# Nanobody substitutions at a helical surface of hemolysin expression modulating protein

The nanobody considered here covers a mostly helical surface of hemolysin expression modulating protein from Enterobacterales. Aromatic and aliphatic side chains lie among charged ones on this surface, and a few loop residues complete the site. All structures and binding effects below are predicted by a model, so experiments might tell a different story.

Target sequence: MSHSDKRSEFLYMFRRCRAIDTVERLYEHKRDTVPEEHMVDFLGAYDHRKAEVIHGKIWDKAPASAWKNVK

Starting binder: EVQLVESGGGLVQPGGSLRLSCAASGRVLRINAGAWYRQAPGKGRELVAGITRSGITVYADSVKGRFTISRDNAKNTLYLQMNSLRPEDTAVYYCAALVLYYDPDDPSKVVEGNYWGQGTLVTVSS

The two are predicted to dock like this:
């Protein structure tokens, strides 16, 4: 499975979360079971979902503005 | 064209230190998540450390307390500070990152791509 496919899989998992605190809890719960080779994809999906929650929108590709004010 | 370029590897004695750098080149807005992996001869590639866009870190148990991943967003660079090096840390170290870069056909938009560097060799030996 390619890294882009794996990142998408993790993103769909995170999309069950609708608030930042829930995203953070899911991150902590899953981090120890992520296959090492896909850790960067997991971290990327986590970042992407936080951007979505902050802006109140779902994106399959984030626009440039989605990353403003995302820490 | 976006590339990740590692540097900072070399030969060091046990107990020594090295700092690896991974610079993103091209029309890069920012590195999102990043990670360092390593592969010792005859072994599989393993995670060393990862970092989120905001700076949240993860570490392999074997390097906790000795290695520190960090980032400099102004330079689009990830770092791995390796202290108290041991012979078992000998490996080729690779950086991987999700990089936000400007769409060459529409510079008002960014694209996120997954990139890997070519690796830098770290040898820890007397």
């Amino acid at each position: 499975m390619s890294h882009s496919d794996k990142r998408s899989e993790f993103l769909y998992m995170f999309r069950r979360c609708r608030a930042i605190d829930t995203v953070e809890r899911l991150y902590e719960h899953k981090r120890d079971t992520v296959p090492e080779e896909h850790m960067v994809d997991f971290l990327g999906a986590y970042d992407h979902r936080k951007a979505e929650v902050i802006h109140g929108k779902i994106w399959d590709k984030a626009p440039a503005s989605a990353w403003k004010n995302v820490k | 064209e976006v590339q990740l370029v590692e540097s900072g590897g070399g030969l060091v004695q046990p107990g020594g230190s090295l700092r690896l750098s991974c610079a993103a080149s091209g029309r890069v807005l920012r590195i999102n998540a990043g990670a360092w992996y390593r592969q010792a001869p005859g072994k599989g590639r393993e995670l060393v450390a990862g970092i989120t866009r905001s700076g949240i870190t993860v570490y392999a148990d074997s390097v906790k307390g000795r290695f520190t991943i960090s980032r400099d967003n102004a330079k689009n660079t990830l770092y791995l500070q390796m202290n108290s090096l041991r012979p078992e840390d000998t490996a080729v170290y690779y950086c991987a990152a999700l990089v936000l870069y400007y769409d060459p056909d529409d510079p008002s938009k960014v694209v996120e791509g997954n990139y890997w560097g070519q690796g830098t060799l770290v040898t820890v030996s007397s």

The binder uses its three variable loops, CDR1, CDR2 and CDR3, along with part of its framework. Residues are numbered sequentially along each chain, not by an antibody scheme. Each mutant is made from, and compared with, the best binder so far, called the current lead.

## 1. Asn32Asp and Ile56Leu

Following Asn32Asp and Ile56Leu, the binder is predicted to bind about as strongly as before. In CDR1, Asn32 rests against target Trp67, which aspartate only grazes. In CDR2, Ile56 meets target Tyr27 and Tyr46, while leucine keeps only Tyr46. Some neighboring packing also goes, but new hydrogen bonds to target Asp47 and the backbone of target Ala62 may compensate. The starting design remains the current lead.

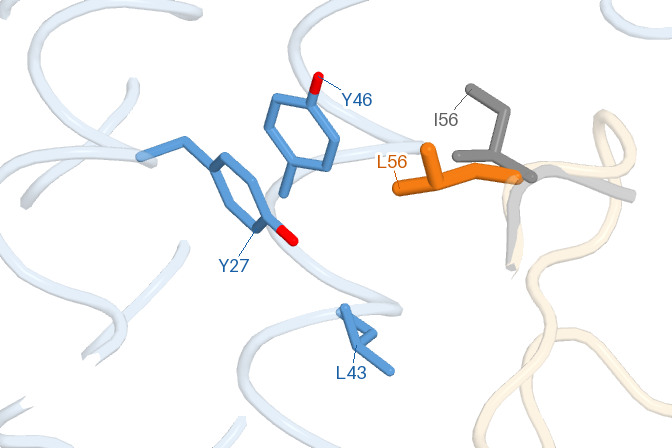
Ile56Leu near target Tyr27, Leu43 and Tyr46, with the old binder laid onto the new pose, the old side chain gray, the new one orange and target residues blue. Each close-up shows one of several predicted models, with close polar atoms joined by dashes; some don't hold up in repeat predictions, and the text doesn't count them.

## 2. Gly50Leu and Val58Asp

The change is Gly50Leu with Val58Asp, and the predicted hold on the target is far looser. In the lead's CDR2, Gly50 lies just within reach of target Leu43, and Val58 sits against target Met39. The mutant cannot be placed reliably, so its contacts are unknown. Leucine may crowd the interface, and aspartate is a poor partner for nonpolar methionine. Neither is kept.

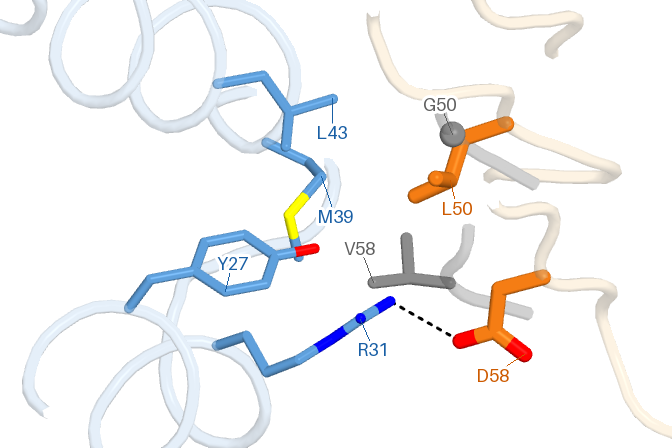
Val58Asp and Gly50Leu with target Tyr27, Arg31, Met39 and Leu43.

## 3. Ala33Leu and Ser54Tyr

Carrying Ala33Leu and Ser54Tyr, the binder is expected to bind far worse than the current lead. Ala33 in CDR1 fits against target Leu43, while Ser54 in CDR2 skims target Asp47, Lys50 and Lys71. Both replacements are much larger, so crowding is plausible, although there is no trustworthy bound structure to confirm it. The lead stands.

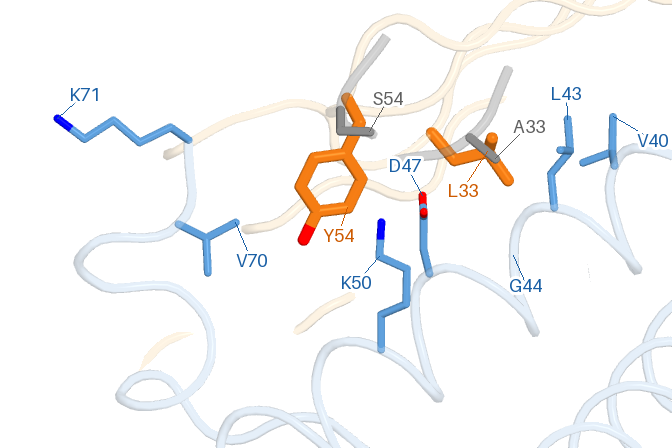
Ser54Tyr and Ala33Leu with target residues including Leu43, Asp47, Lys50 and Lys71.

## 4. Gly34Asp and Thr57Gln

The mutant with Gly34Asp and Thr57Gln is a predicted regression from the current lead. Gly34 in CDR1 lightly touches target Val40 and Leu43, and aspartate brushes only Val40. Thr57 in CDR2 has marginal contact with target Tyr27 and Arg31, whereas glutamine finds no lasting partner. These faint contacts explain little, though a charge beside valine may be costly. Both substitutions are dropped.

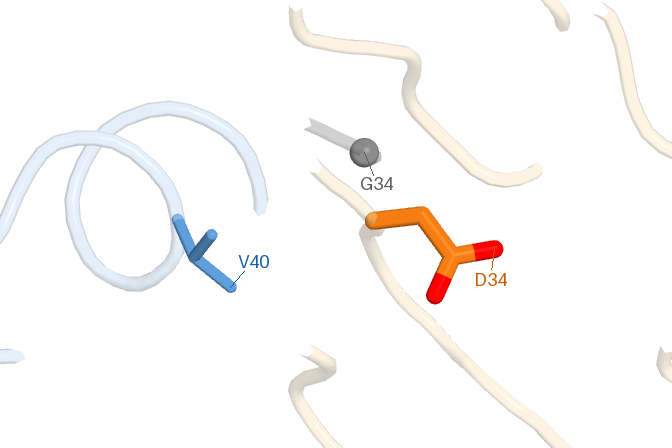
Gly34Asp with target Val40.

## 5. Thr52Arg and Arg53Tyr

Following Thr52Arg and Arg53Tyr, modelled binding is far weaker. In the lead's CDR2, Thr52 nestles against target Leu43 and Tyr46, while Arg53 lies on target Trp67 and hydrogen-bonds through its backbone to target Asp47. No dependable arrangement emerges for the mutant. A long, charged arginine may not fit where threonine sits, but the pair's effects cannot be separated. The lead is unchanged.

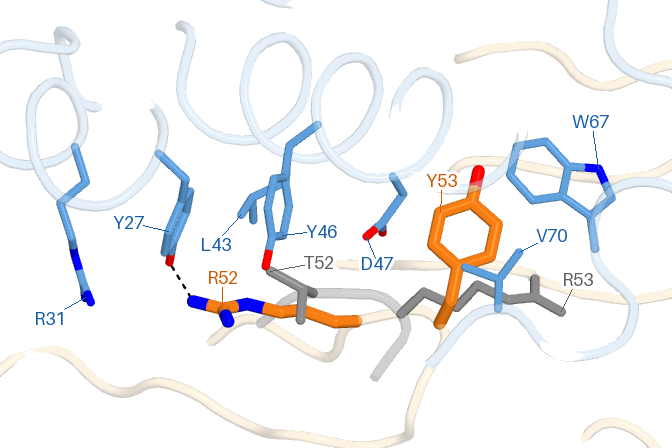
Thr52Arg and Arg53Tyr with target residues including Leu43, Tyr46, Asp47 and Trp67.

## 6. Arg30Ser and Ser54Thr

The change is Arg30Ser with Ser54Thr, and the computed hold is far tighter. Position 30 in CDR1 has no stable target contact before or after. In CDR2, the glancing contacts of Ser54 give way to threonine packing against target Val70 and Lys71. Binder Asn114 also gains a hydrogen bond to target Arg7.

Threonine keeps serine's hydroxyl and adds a methyl group, which plausibly fills a small gap, though Arg30Ser could contribute indirectly. This mutant becomes the current lead.

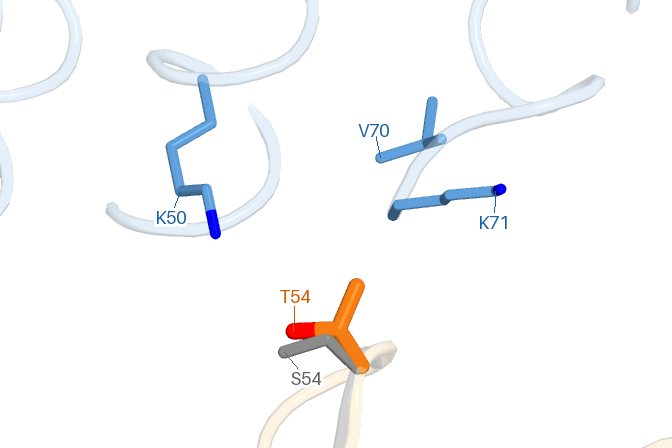
Ser54Thr with target Lys50, Val70 and Lys71.

## 7. Thr52Ser and Ile56Glu

Carrying Thr52Ser and Ile56Glu in CDR2, the binder is predicted to bind better than the current lead. Ser52 preserves the contacts with target Leu43 and Tyr46, and Glu56 those with target Tyr27 and Tyr46. Hydrogen bonds appear between binder Thr54 and target Lys50, and between the backbone of binder Thr57 and target Arg31.

Glu56 approaches target Glu24 and Glu28, which should repel it. The loop may settle in a way that outweighs this cost. Both substitutions pass into the new lead.

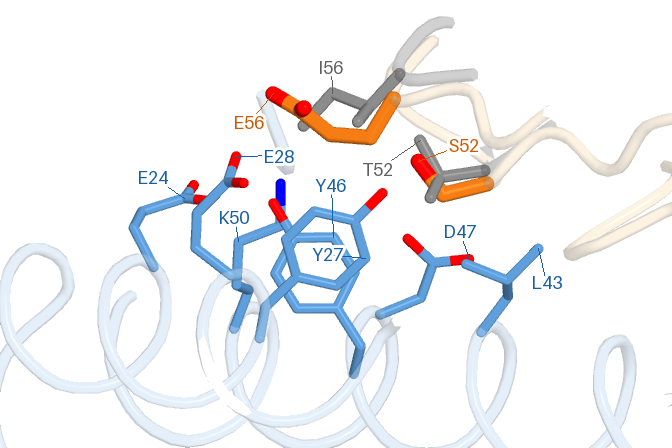
Ile56Glu and Thr52Ser with target residues including Glu24, Tyr27, Glu28, Leu43 and Tyr46.

## 8. Arg53Tyr and Glu112Ile

The mutant with Arg53Tyr and Glu112Ile shows essentially no change in predicted binding. Tyr53 in CDR2 retains arginine's contacts with target Asp47 and Trp67, reaches target Val70 and hydrogen-bonds to the backbone of that tryptophan. In CDR3, Glu112 forms a salt bridge with target Arg7, which isoleucine scarcely reaches. Gain and loss may cancel. The lead stays as it is.

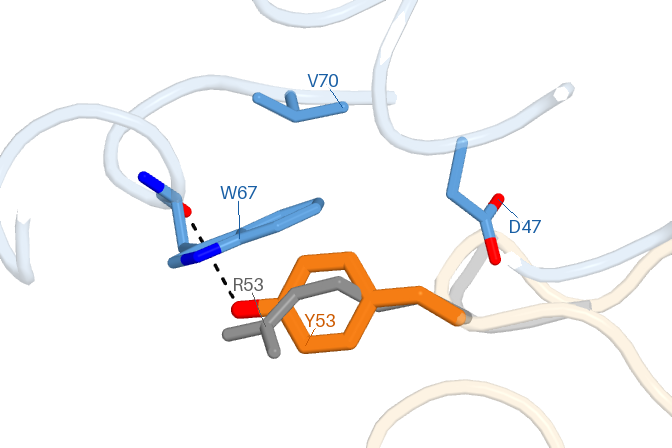
Arg53Tyr with target Asp47, Trp67 and Val70.

## 9. Leu98Ile and Glu112Ile

Following Leu98Ile and Glu112Ile in CDR3, the binder is expected to bind more weakly. Ile98 keeps leucine's contact with target Arg7 and adds target Val40. Ile112 lies against the same arginine but cannot form the salt bridge, and binder Ser52 loses its packing with target Leu43. The missing charge pair may matter more without the Tyr53 of mutant 8, or isoleucine may fit position 98 less well. Neither is retained.

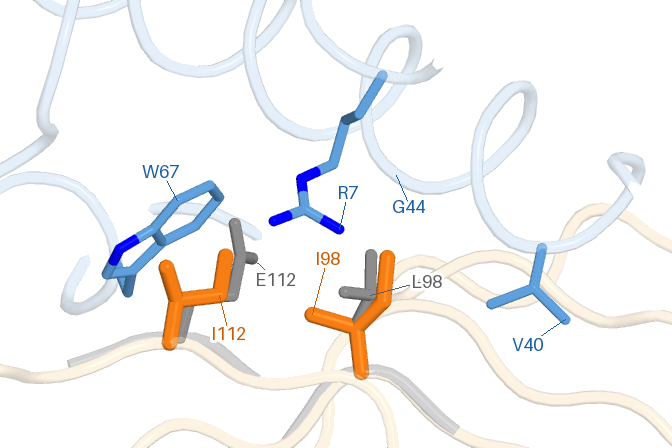
Leu98Ile and Glu112Ile with target Arg7, Val40, Gly44 and Trp67.

## 10. Leu98Asp and Asn114Gln

With Leu98Asp and Asn114Gln in CDR3, the modelled hold becomes far looser. Asp98 exchanges leucine's packing against target Arg7 for a salt bridge. Gln114 keeps the contacts with target His3 and Asp41 and adds target Val40, but lacks asparagine's hydrogen bond to target Arg7. Packing also disappears between binder Tyr37 and target Glu36, and between binder Ser52 and target Leu43. A new salt bridge may not repay lost packing and the cost of stripping water from a charge. The mutant is set aside.

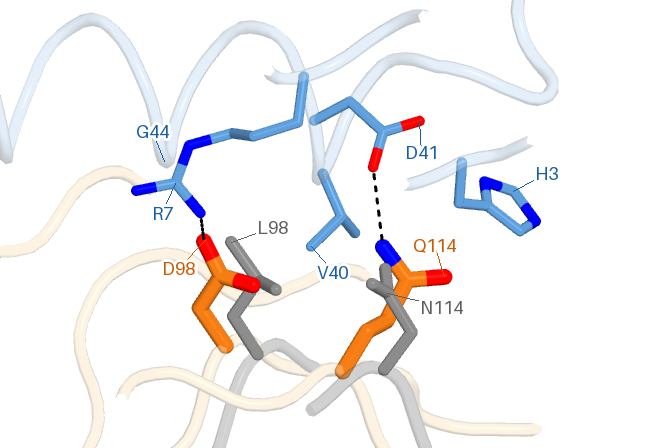
Asn114Gln and Leu98Asp with target His3, Arg7, Val40, Asp41 and Gly44.

## 11. Leu100Trp and Val110Met

Carrying Leu100Trp and Val110Met in CDR3, the binder is computed to bind worse than the current lead. Leu100 leans on target Trp67, whereas tryptophan meets target Ala62 instead. Position 110 contacts target Ala64 as either valine or methionine. The added bulk seems to sacrifice a useful contact, though either substitution could be responsible. The lead is retained.

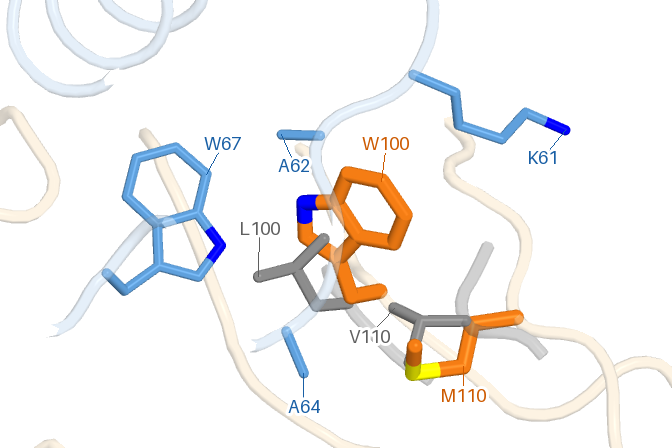
Leu100Trp and Val110Met with target Lys61, Ala62, Ala64 and Trp67.

## 12. Asn32Asp and Thr54Ser

The mutant with Asn32Asp and Thr54Ser is a large predicted regression. In CDR1, Asp32 gives up the packing with target Trp67 and sits near the like charge of target Asp47. In CDR2, Ser54 hydrogen-bonds to target Asp47 and Lys50 but loses threonine's fit against target Val70 and Lys71. Binder Asn114 also loses its hydrogen bonds to target Arg7 and Asp41.

Since Asn32Asp is tolerated in mutant 1, the missing methyl group is a likely contributor, although the backgrounds differ. Neither substitution is kept.

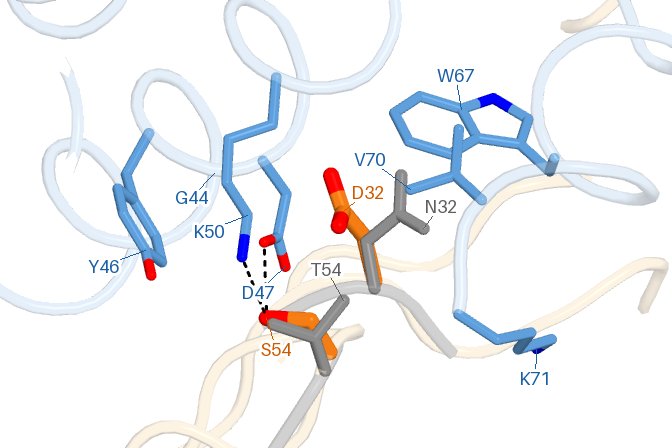
Thr54Ser and Asn32Asp with target residues including Asp47, Lys50, Trp67, Val70 and Lys71.

## 13. Ser52Lys and Arg53Trp

Following Ser52Lys and Arg53Trp in CDR2, predicted binding is far weaker. Both positions keep their partners, with Lys52 adding target Tyr27 and Trp53 adding target Val70. Their neighbors suffer, however: binder Thr54 loses its hydrogen bond to target Lys50, and binder Glu56 no longer rests on target Tyr27 and Tyr46. The larger side chains may displace the rest of the loop. The lead stands.

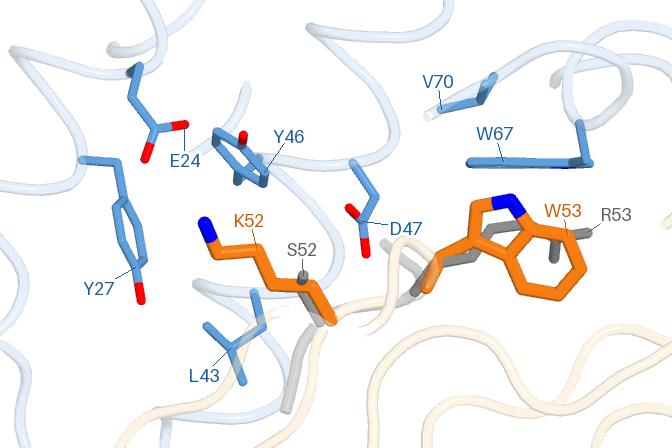
Ser52Lys and Arg53Trp with target residues including Tyr27, Leu43, Tyr46, Trp67 and Val70.

## 14. Ile51Thr and Glu112Arg

The change is Ile51Thr with Glu112Arg, and the expected hold is looser. Position 51 in CDR2 only brushes target Leu43 in either form. In CDR3, Arg112 hydrogen-bonds to target His48 but replaces the salt bridge to target Arg7 with a like-charge encounter. Binder Ser52 also slips off target Leu43. Charge reversal is the readiest explanation, though it is not tested alone. Both substitutions are dropped.

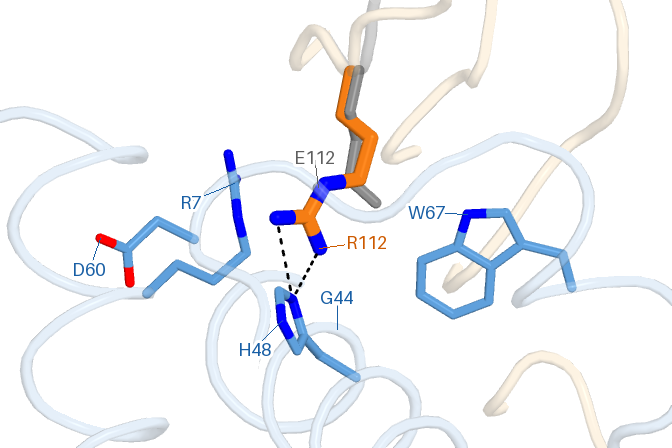
Glu112Arg with target Arg7, Gly44, His48, Asp60 and Trp67.

## 15. Ser52His and Thr54Tyr

Carrying Ser52His and Thr54Tyr in CDR2, the binder is predicted to bind far worse than the current lead. His52 keeps serine's partners and adds packing and hydrogen bonds with target Tyr27 and Asp47. Tyr54 lies against target Asp47 and Val70 but loses target Lys50 and Lys71. Binder Glu56 again comes away from the target tyrosines, and binder Arg53 loses packing with target Asp47. Local gains apparently come at the expense of the loop's overall fit. The lead is unchanged.

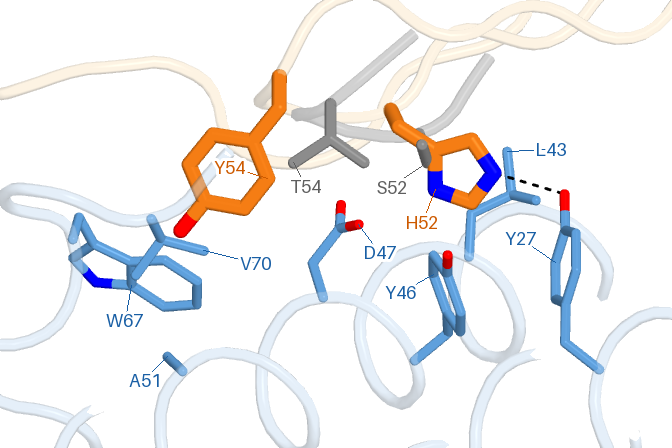
Thr54Tyr and Ser52His with target residues including Tyr27, Leu43, Tyr46, Asp47 and Val70.

## 16. Asn32Gly and Ser52Asp

The mutant with Asn32Gly and Ser52Asp is a large regression in computed binding. Glycine removes the CDR1 side chain that meets target Trp67, while aspartate puts a charge where CDR2 meets target Leu43 and Tyr46. Either could be harmful, but the mutant's placement is too uncertain to show what happens. Neither is carried forward.

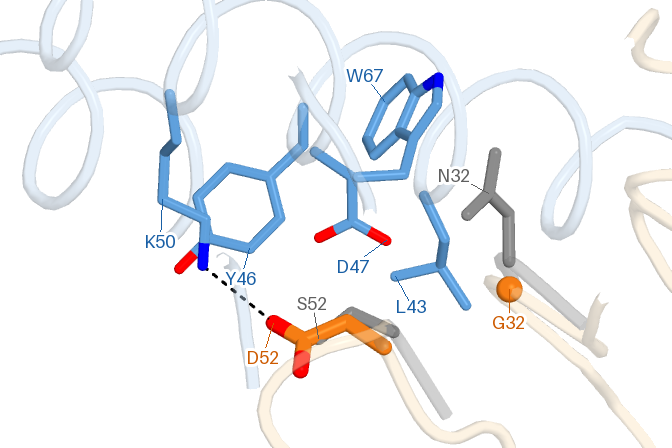
Ser52Asp and Asn32Gly with target Leu43, Tyr46, Asp47, Lys50 and Trp67.

## What this target wants from a binder

The best design overall is mutant 7, which carries Arg30Ser, Thr52Ser, Ser54Thr and Ile56Glu. It is predicted to bind far better than the start, and its interface is modelled with confidence.

Final binder: EVQLVESGGGLVQPGGSLRLSCAASGRVLSINAGAWYRQAPGKGRELVAGISRTGETVYADSVKGRFTISRDNAKNTLYLQMNSLRPEDTAVYYCAALVLYYDPDDPSKVVEGNYWGQGTLVTVSS

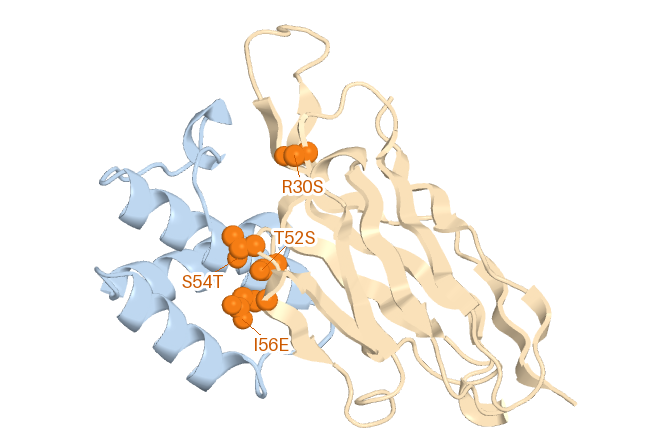
The whole final complex, with the target pale blue, the binder pale orange and the side chains that differ from the start as orange spheres.

Because the substitutions come in pairs, preferences at single positions are inferences. In CDR2, the predictions favor a small, neutral residue at 52 against target Leu43 and Tyr46. They favor threonine at 54, which combines a hydrogen bond to target Lys50 with packing against target Val70 and Lys71. Positions 53 and 56 appear more permissive, accepting arginine or tyrosine at the former and isoleucine, leucine or glutamate at the latter.

Elsewhere, the favored binder surrounds target Arg7 with Leu98, Glu112 and Asn114, which supply nonpolar packing, an opposite charge and a hydrogen bond. It covers target Trp67 with Asn32, Arg53 and Leu100. Compact, nonpolar Ala33, Val58 and Val110 meet target Leu43, Met39 and Ala64 respectively, while framework Tyr37 and Leu47 hold target Glu36.

The predictions argue against bulk at binder positions 33, 50, 52, 54 and 100, aspartate at 34, 52, 58 and 98, and a positive charge at 112. Overall, they favor side chains that fit the available space while preserving their neighbors' contacts.